Interviewer: The target is an intracellular proteinase inhibitor BsuPI domain-containing protein from Halobacteria, possibly just one domain of it. Its site combines a hydrophobic helical surface with basic side chains and neighbouring loops.

The target sequence is: MSPADGPTGKREDRHGFDDTKSPITDALGKFVPQAIVKRSLSLSVRTDKETYAPGEPVELTVEIENRLPLPVAVHTPTHRLWGWTVDGELEASDEQIYLPESPSKLSFRAGERKVLTQTWNGLLKRVGDDDTPTRWVEPTCGVHEIGAYLALDGTRPEDTTEIRIAD

The starting design, an 88-residue minibinder, is: GEDDFEIIVSKKKKTLEIYGENGGLLEFENLPDEEIKEFLELYKSILEILKNDPEVKIYKNKLIFEEDGKKYILPSLEEVEEELKKLQ

Here is the predicted structure of the unmutated complex.
Amino acid sequence: MSPADGPTGKREDRHGFDDTKSPITDALGKFVPQAIVKRSLSLSVRTDKETYAPGEPVELTVEIENRLPLPVAVHTPTHRLWGWTVDGELEASDEQIYLPESPSKLSFRAGERKVLTQTWNGLLKRVGDDDTPTRWVEPTCGVHEIGAYLALDGTRPEDTTEIRIAD
Amino acid sequence: GEDDFEIIVSKKKKTLEIYGENGGLLEFENLPDEEIKEFLELYKSILEILKNDPEVKIYKNKLIFEEDGKKYILPSLEEVEEELKKLQ
Repeated sequence: MSPADGPTGKREDRHGFDDTKSPITDALGKFVPQAIVKRSLSLSVRTDKETYAPGEPVELTVEIENRLPLPVAVHTPTHRLWGWTVDGELEASDEQIYLPESPSKLSFRAGERKVLTQTWNGLLKRVGDDDTPTRWVEPTCGVHEIGAYLALDGTRPEDTTEIRIAD
Repeated sequence: GEDDFEIIVSKKKKTLEIYGENGGLLEFENLPDEEIKEFLELYKSILEILKNDPEVKIYKNKLIFEEDGKKYILPSLEEVEEELKKLQ
């Protein structure tokens, strides 16, 4: 890590650490087992409203925070870094998605918080077969679960929240 | 072994040894007390996160958890705080 001063949220300001790299801090960040790094990352998800009409778009905000006062990185088995779900379905879809193994890396500066946004169009995607087209279906009225996760092997940071769909 | 992320400090030799996964070792020599203190504060931050993790349990004053069939055993915050006191 460069002695470049002034990244967002300055590590030394947030956790009292100087942005200047030290041999110990750099070595520790690379040497911490992934099982521990995964547990130092927190993920939260929220939505722009609590109640929506059927088919009304929902805006998701996902925040991922490195709670350690040192830089860390995690590895994903594919190019997917994170995902969002509606009632447990990835991207509100029944589509079976195959992702080949293509490891990727997601890095965090000390104390860094990444903010990700995504819009769900408010519809459920239902793929057809060879003879039927893809359909977009309104969810039922009632409570639905919105989820997000960091796409790690094994233990992974994740969160859910609830919304209501009502006429 | 059982302590897959273990840190050993020798004030007499002014060394810091970091034991990681698969028996990896990083060794620093001739460290001033302030750098050892900085490292122990970082280690303490890790332990505070693990202490509050629901999958981590405390047994005989050690933090214990498993991931992918591998067992991690780490010291308590109290043990690290005692080492910090020695450095003033």

How do they meet?

Designer: All the structures and binding effects here are predicted by computation rather than measured in a laboratory. The binder's strands and helix cover target Ile24, Leu28, Phe31 and Ile36. The helix also reaches target Leu68 and Pro69, while acidic binder residues pair with target Lys38 and Arg39.

Interviewer: What do the binder changes p.Phe5Ile and p.Leu26Thr do together?

Designer: Predicted binding is about the same, so the start remains the running best. In a binder loop, Phe5 lies against target Leu28, Val32, Pro33 and Ile36, whereas isoleucine keeps only Pro33. On strand 3, Thr26 just grazes target Ala27 and Phe31, which leucine covers. The contacts don't explain why this thinner packing is tolerated.

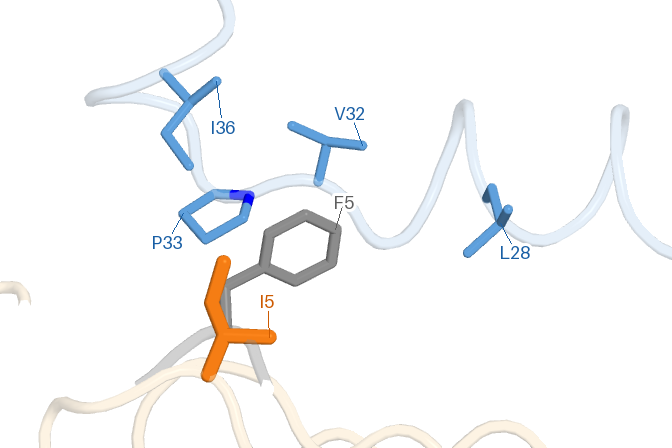
Binder p.Phe5Ile, with the old side chain gray, the new one orange, and target Leu28, Val32, Pro33 and Ile36 blue. Only one of the repeated predictions is pictured each time, with dashes for its possible hydrogen bonds; only those that persist from model to model count as bonds in the text.

Interviewer: And p.Leu25Ala, on strand 3?

Designer: That is a predicted gain, and it becomes the running best. Either side chain only brushes target Phe31. Elsewhere, binder Glu38 gains a hydrogen bond to target Ser22 and binder Ile46 meets target Ile36, though other packing is lost. The benefit may be indirect.

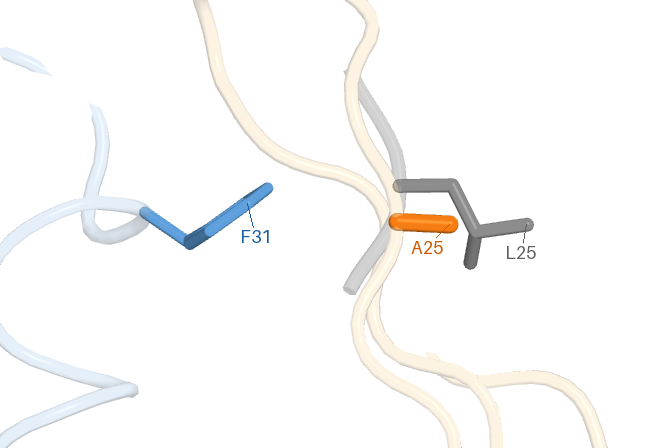
Binder p.Leu25Ala beside target Phe31, with the old binder laid onto the new pose.

Interviewer: What about p.Tyr19Asp, on strand 2?

Designer: It is expected to hurt, so tyrosine stays. Tyrosine skims target Phe31, while aspartate makes no lasting contact. So small a contact explains little, but aspartate generally suits strands poorly, which may matter here.

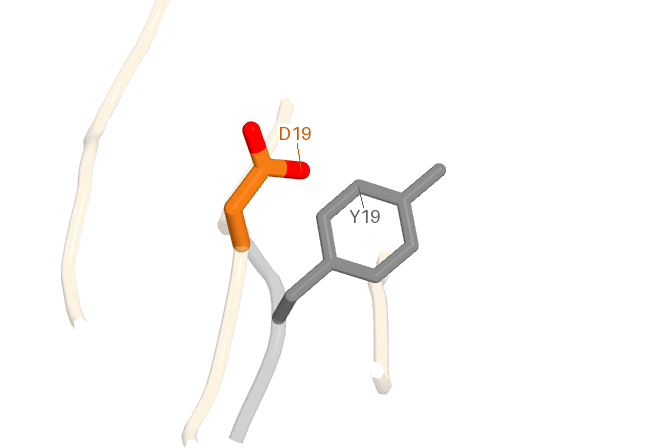
Binder p.Tyr19Asp, with no target residue close enough to be drawn.

Interviewer: How does p.Leu42Tyr fare in the helix?

Designer: It brings a large predicted loss and is dropped. Leucine sits against target Leu28, Pro69 and Leu70, and tyrosine loses Pro69. Its long, hydroxyl-tipped ring may fit badly between the target's helix and loop.

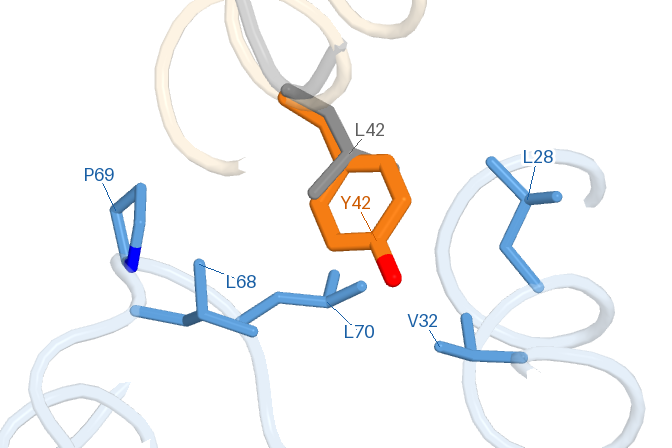
Binder p.Leu42Tyr among target Leu28, Val32, Leu68, Pro69 and Leu70.

Interviewer: And p.Leu42Phe with p.Glu66Gln?

Designer: This variant is predicted to bind more weakly than the running best. Phenylalanine keeps leucine's partners and adds target Val32 and Leu68. Binder position 66, on strand 5, grazes target Arg39 either way. The hydrogen bond to target Ser22 disappears, as does binder Phe65's contact with target Ala35. Extra local packing may come at a cost elsewhere, though neither change is isolated.

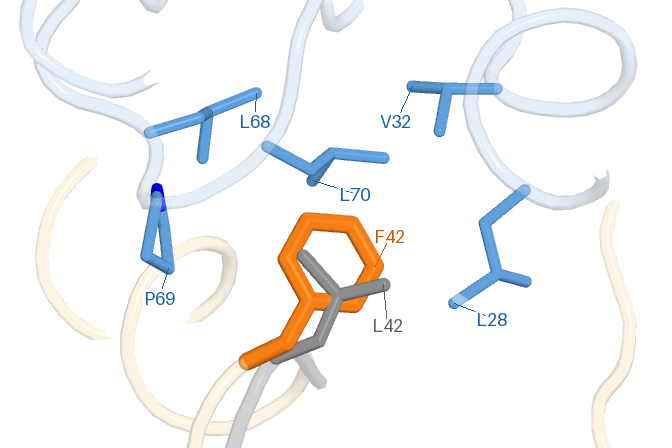
Binder p.Leu42Phe among target Leu28, Val32, Leu68, Pro69 and Leu70.

Interviewer: What if p.Leu42Phe comes with p.Ala25Arg and p.Glu35Ile?

Designer: The predicted effect is roughly neutral, and the running best stands. Here phenylalanine has the same partners as leucine. Binder Arg25, like alanine, only brushes target Phe31. In the helix, Ile35 retains glutamate's faint contact with target Ile24 but not Pro23. Opposing effects could be hidden in this combination.

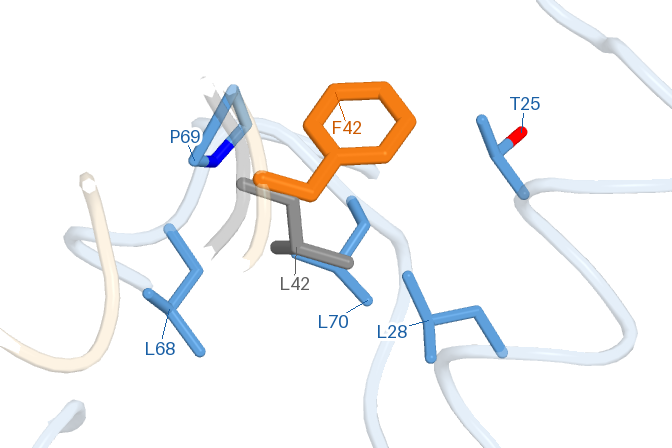
Binder p.Leu42Phe near target Thr25, Leu28, Leu68, Pro69 and Leu70.

Interviewer: Further along the helix, what does p.Ile49Trp do?

Designer: Its predicted effect is strongly negative. Isoleucine nestles against target Ser40, Arg67 and Leu68, but the tryptophan variant cannot be placed reliably on the target. The ring is plausibly too bulky, and isoleucine stays.

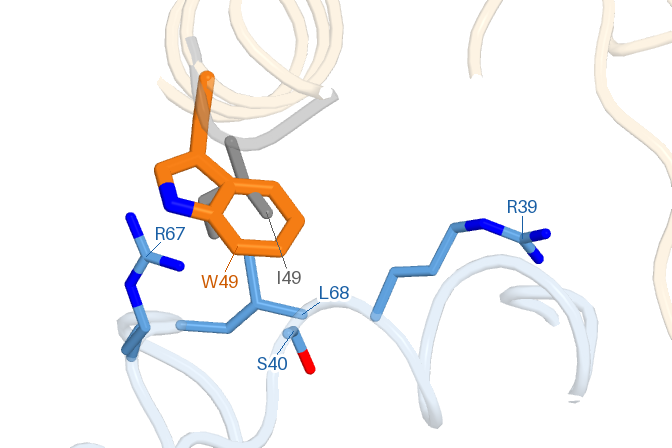
Binder p.Ile49Trp laid onto the earlier design's pose, near target Arg39, Ser40, Arg67 and Leu68.

Interviewer: How about p.Glu38Asp, p.Ile46Met and p.Glu67Tyr?

Designer: Together they give a large predicted loss, and none is kept. On strand 5, Glu67 forms salt bridges with target Lys38 and Arg39 and a hydrogen bond to Thr155. Tyrosine gives those up, though it still contacts target Ala35 and hydrogen-bonds to Lys38. In the helix, Asp38 loses the bond to target Ser22, while Met46 keeps target Ile36. Lost polar contacts may contribute, but no single change can be blamed.

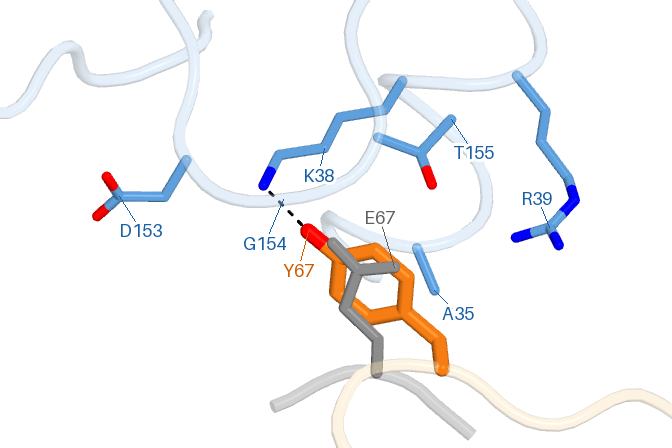
Binder p.Glu67Tyr near target Ala35, Lys38, Arg39 and Thr155.

Interviewer: And p.Tyr72Met, on strand 6?

Designer: Weaker binding is predicted, so it is set aside. Tyrosine spans target Pro33 and Ala35, while methionine reaches only Pro33, and binder Phe65 loses target Ile36. A flat ring probably covers this patch better than a flexible chain.

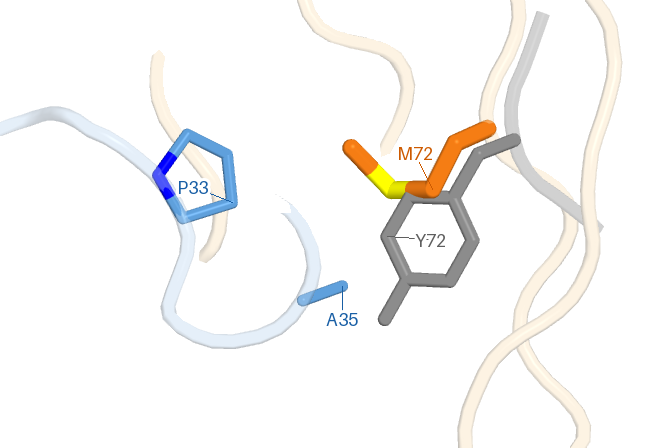
Binder p.Tyr72Met beside target Pro33 and Ala35.

Interviewer: What happens with p.Lys11Pro and p.Glu67Asn?

Designer: The pair is predicted to bind more tightly, and both join Ala25 in the running best. Asn67 stays against target Ala35, exchanging the salt bridges and the Thr155 bond for a hydrogen bond to target Arg39. Binder Phe5 gains target Phe31 and Ile36. Position 11 has no stable target contact either way, though proline might stiffen that binder loop. The credit can't be divided, but those salt bridges appear dispensable.

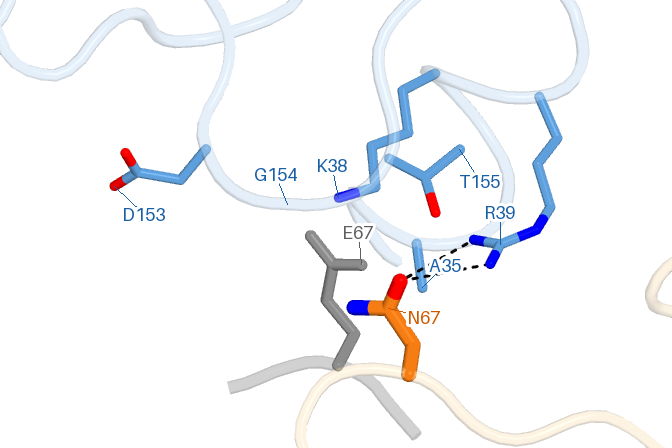
Binder p.Glu67Asn near target Ala35, Lys38, Arg39 and Thr155.

Interviewer: What does p.Gly24Met do on strand 3?

Designer: The predicted effect is negative, and glycine remains. Methionine rests on target Phe31, which glycine hardly reaches, but the binder's strands lose contacts with target Pro23, Ile24 and Ala27. The added side chain may disturb how the sheet sits.

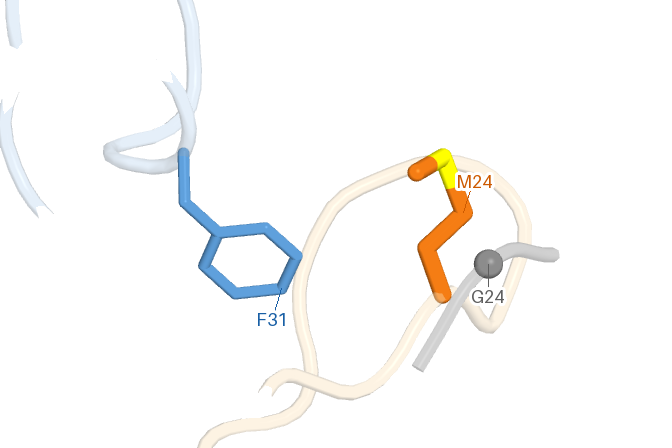
Binder p.Gly24Met beside target Phe31, with the old binder laid onto the new pose.

Interviewer: And p.Glu35Ile by itself?

Designer: It is expected to hurt badly and is discarded. Isoleucine presses against target Ile24, which glutamate only skims, yet binder Leu16 loses that residue and binder Phe5 loses target Phe31 and Val32. The earlier variant containing Ile35 comes out level, so the cost seems to depend on the surrounding sequence.

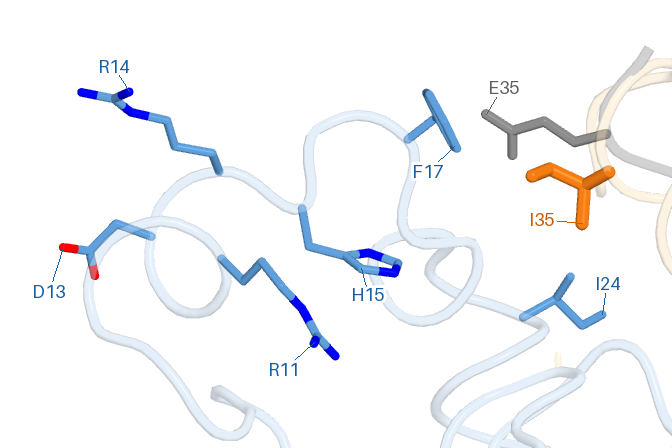
Binder p.Glu35Ile near target Arg11, Arg14, His15, Phe17 and Ile24.

Interviewer: What about p.Glu35Ser?

Designer: That is also a large predicted loss, so glutamate stays. Serine still grazes target Ile24, but strand contacts with target Pro23, Ile24 and Ala27 fall away. Glutamate's charge might suit nearby target Arg11 and Arg14, although no salt bridge is predicted and its direct contacts leave the loss unexplained.

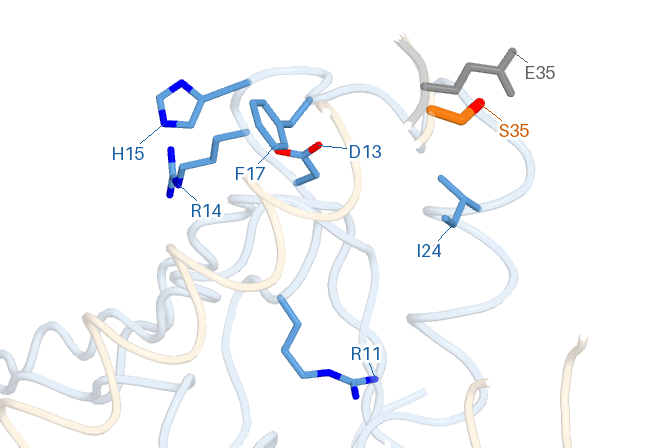
Binder p.Glu35Ser near target Arg11, Arg14, His15, Phe17 and Ile24.

Interviewer: How do p.Glu29Pro, p.Leu42Phe and p.Asn67Glu fare together?

Designer: They are predicted to weaken binding, and none carries forward. The binder shifts on the target. Phe42 keeps target Leu28 but trades Pro69 for Val32 and Leu70, and Glu67 regains its salt bridges. Binder position 29 stays out of contact, though proline could strain strand 3. Any of these changes might be responsible.

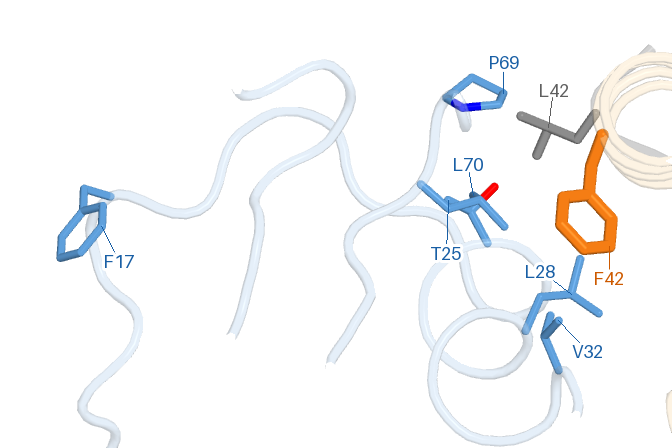
Binder p.Leu42Phe near target Thr25, Leu28, Val32, Pro69 and Leu70.

Interviewer: And p.Glu38Asp alone?

Designer: It makes little predicted difference, leaving the running best as it is. Neither acid holds a steady target contact in this background, which may be why shortening it is tolerated. Binder Asn67 adds a hydrogen bond to target Lys38 without evident benefit.

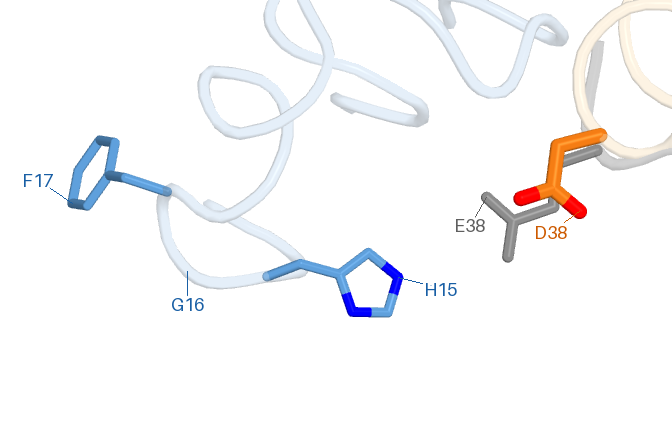
Binder p.Glu38Asp near target His15, Gly16 and Phe17.

Interviewer: What about p.Glu6Lys, p.Leu16Ile and p.Leu42Lys?

Designer: Their predicted effect is positive, and all enter the running best. Lys42 gives up target Leu28, lies along Thr25 and Pro69, and hydrogen-bonds to the Pro69 backbone. Lysine's flexible hydrocarbon stem and amine tip may suit this loop edge. On strand 2, Ile16 keeps leucine's contact with target Ile24, while position 6, on strand 1, has no lasting contact either way. The new bond is a plausible cause, but no variant isolates it.

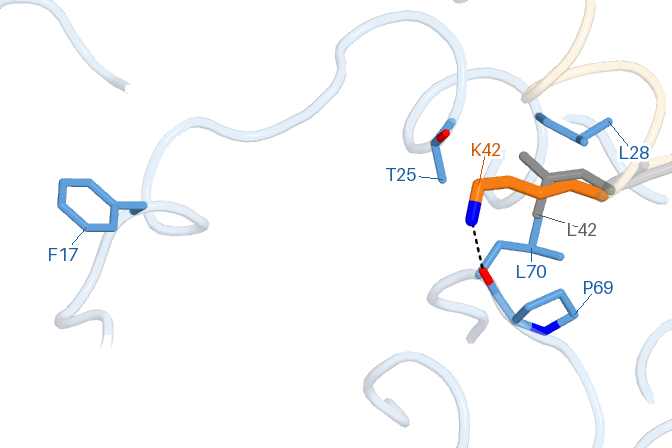
Binder p.Leu42Lys near target Thr25, Leu28, Pro69 and Leu70.

Interviewer: And p.Lys14Arg with p.Ser45Ala?

Designer: Predicted binding is essentially unchanged, so neither is adopted. Binder position 14, on strand 2, stays off the interface. In the helix, alanine meets target Pro69 as serine does, suggesting that the hydroxyl matters little.

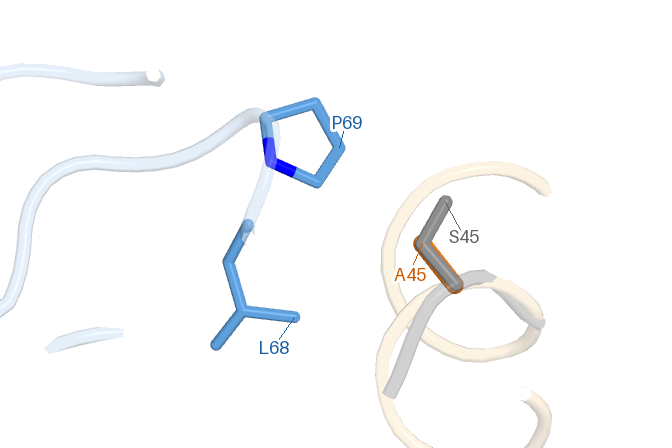
Binder p.Ser45Ala beside target Leu68 and Pro69.

Interviewer: What do p.Ser45Asn and p.Leu50Phe do?

Designer: This variant is predicted to bind far more weakly. In the running best, these helix positions touch target Pro69 and Ile36 respectively. With both enlarged, no dependable binding arrangement emerges. Crowding at either is a possible cause.

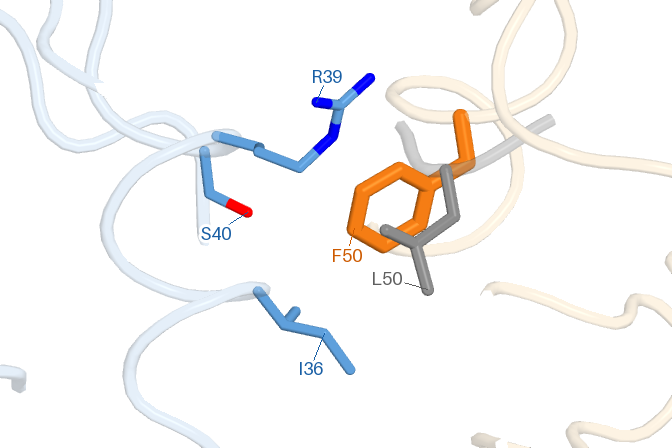
Binder p.Leu50Phe near target Ile36, Arg39 and Ser40.

Interviewer: Which design is best overall?

Designer: The one carrying p.Glu6Lys, p.Lys11Pro, p.Leu16Ile, p.Leu25Ala, p.Leu42Lys and p.Glu67Asn. It shows a large predicted gain over the start, with a confidently modelled interface.

Its sequence is: GEDDFKIIVSPKKKTIEIYGENGGALEFENLPDEEIKEFLEKYKSILEILKNDPEVKIYKNKLIFENDGKKYILPSLEEVEEELKKLQ

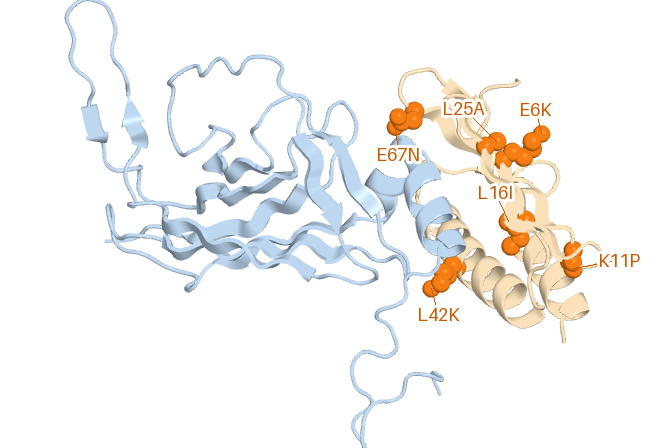
The final complex, with the target pale blue, the binder pale orange and side chains that differ from the start as orange spheres.

Interviewer: So what does this target want from a binder?

Designer: The predictions favor broad hydrophobic cover. Binder Ile16, Phe28 and Phe39 gather around target Ile24, binder Phe5, Ile18 and Leu26 around target Phe31, and binder Leu50 and Phe65 around target Ile36. They favor a ring at binder position 72, over target Pro33 and Ala35, and a helix with a small residue at 45 and aliphatic ones at 46 and 49.

Among polar groups, the favored combination has binder Asp53, Glu55 and Asn67 around target Arg39, binder Lys42 reaching the target's Pro69 backbone, and binder Glu35 retained despite its faint contact.

On the binder, the predictions argue against rings at 42, tryptophan at 49, enlarging 45 and 50 together, aspartate at 19 and methionine at 24. They favor preserving the fit of the whole interface over adding contact at one spot.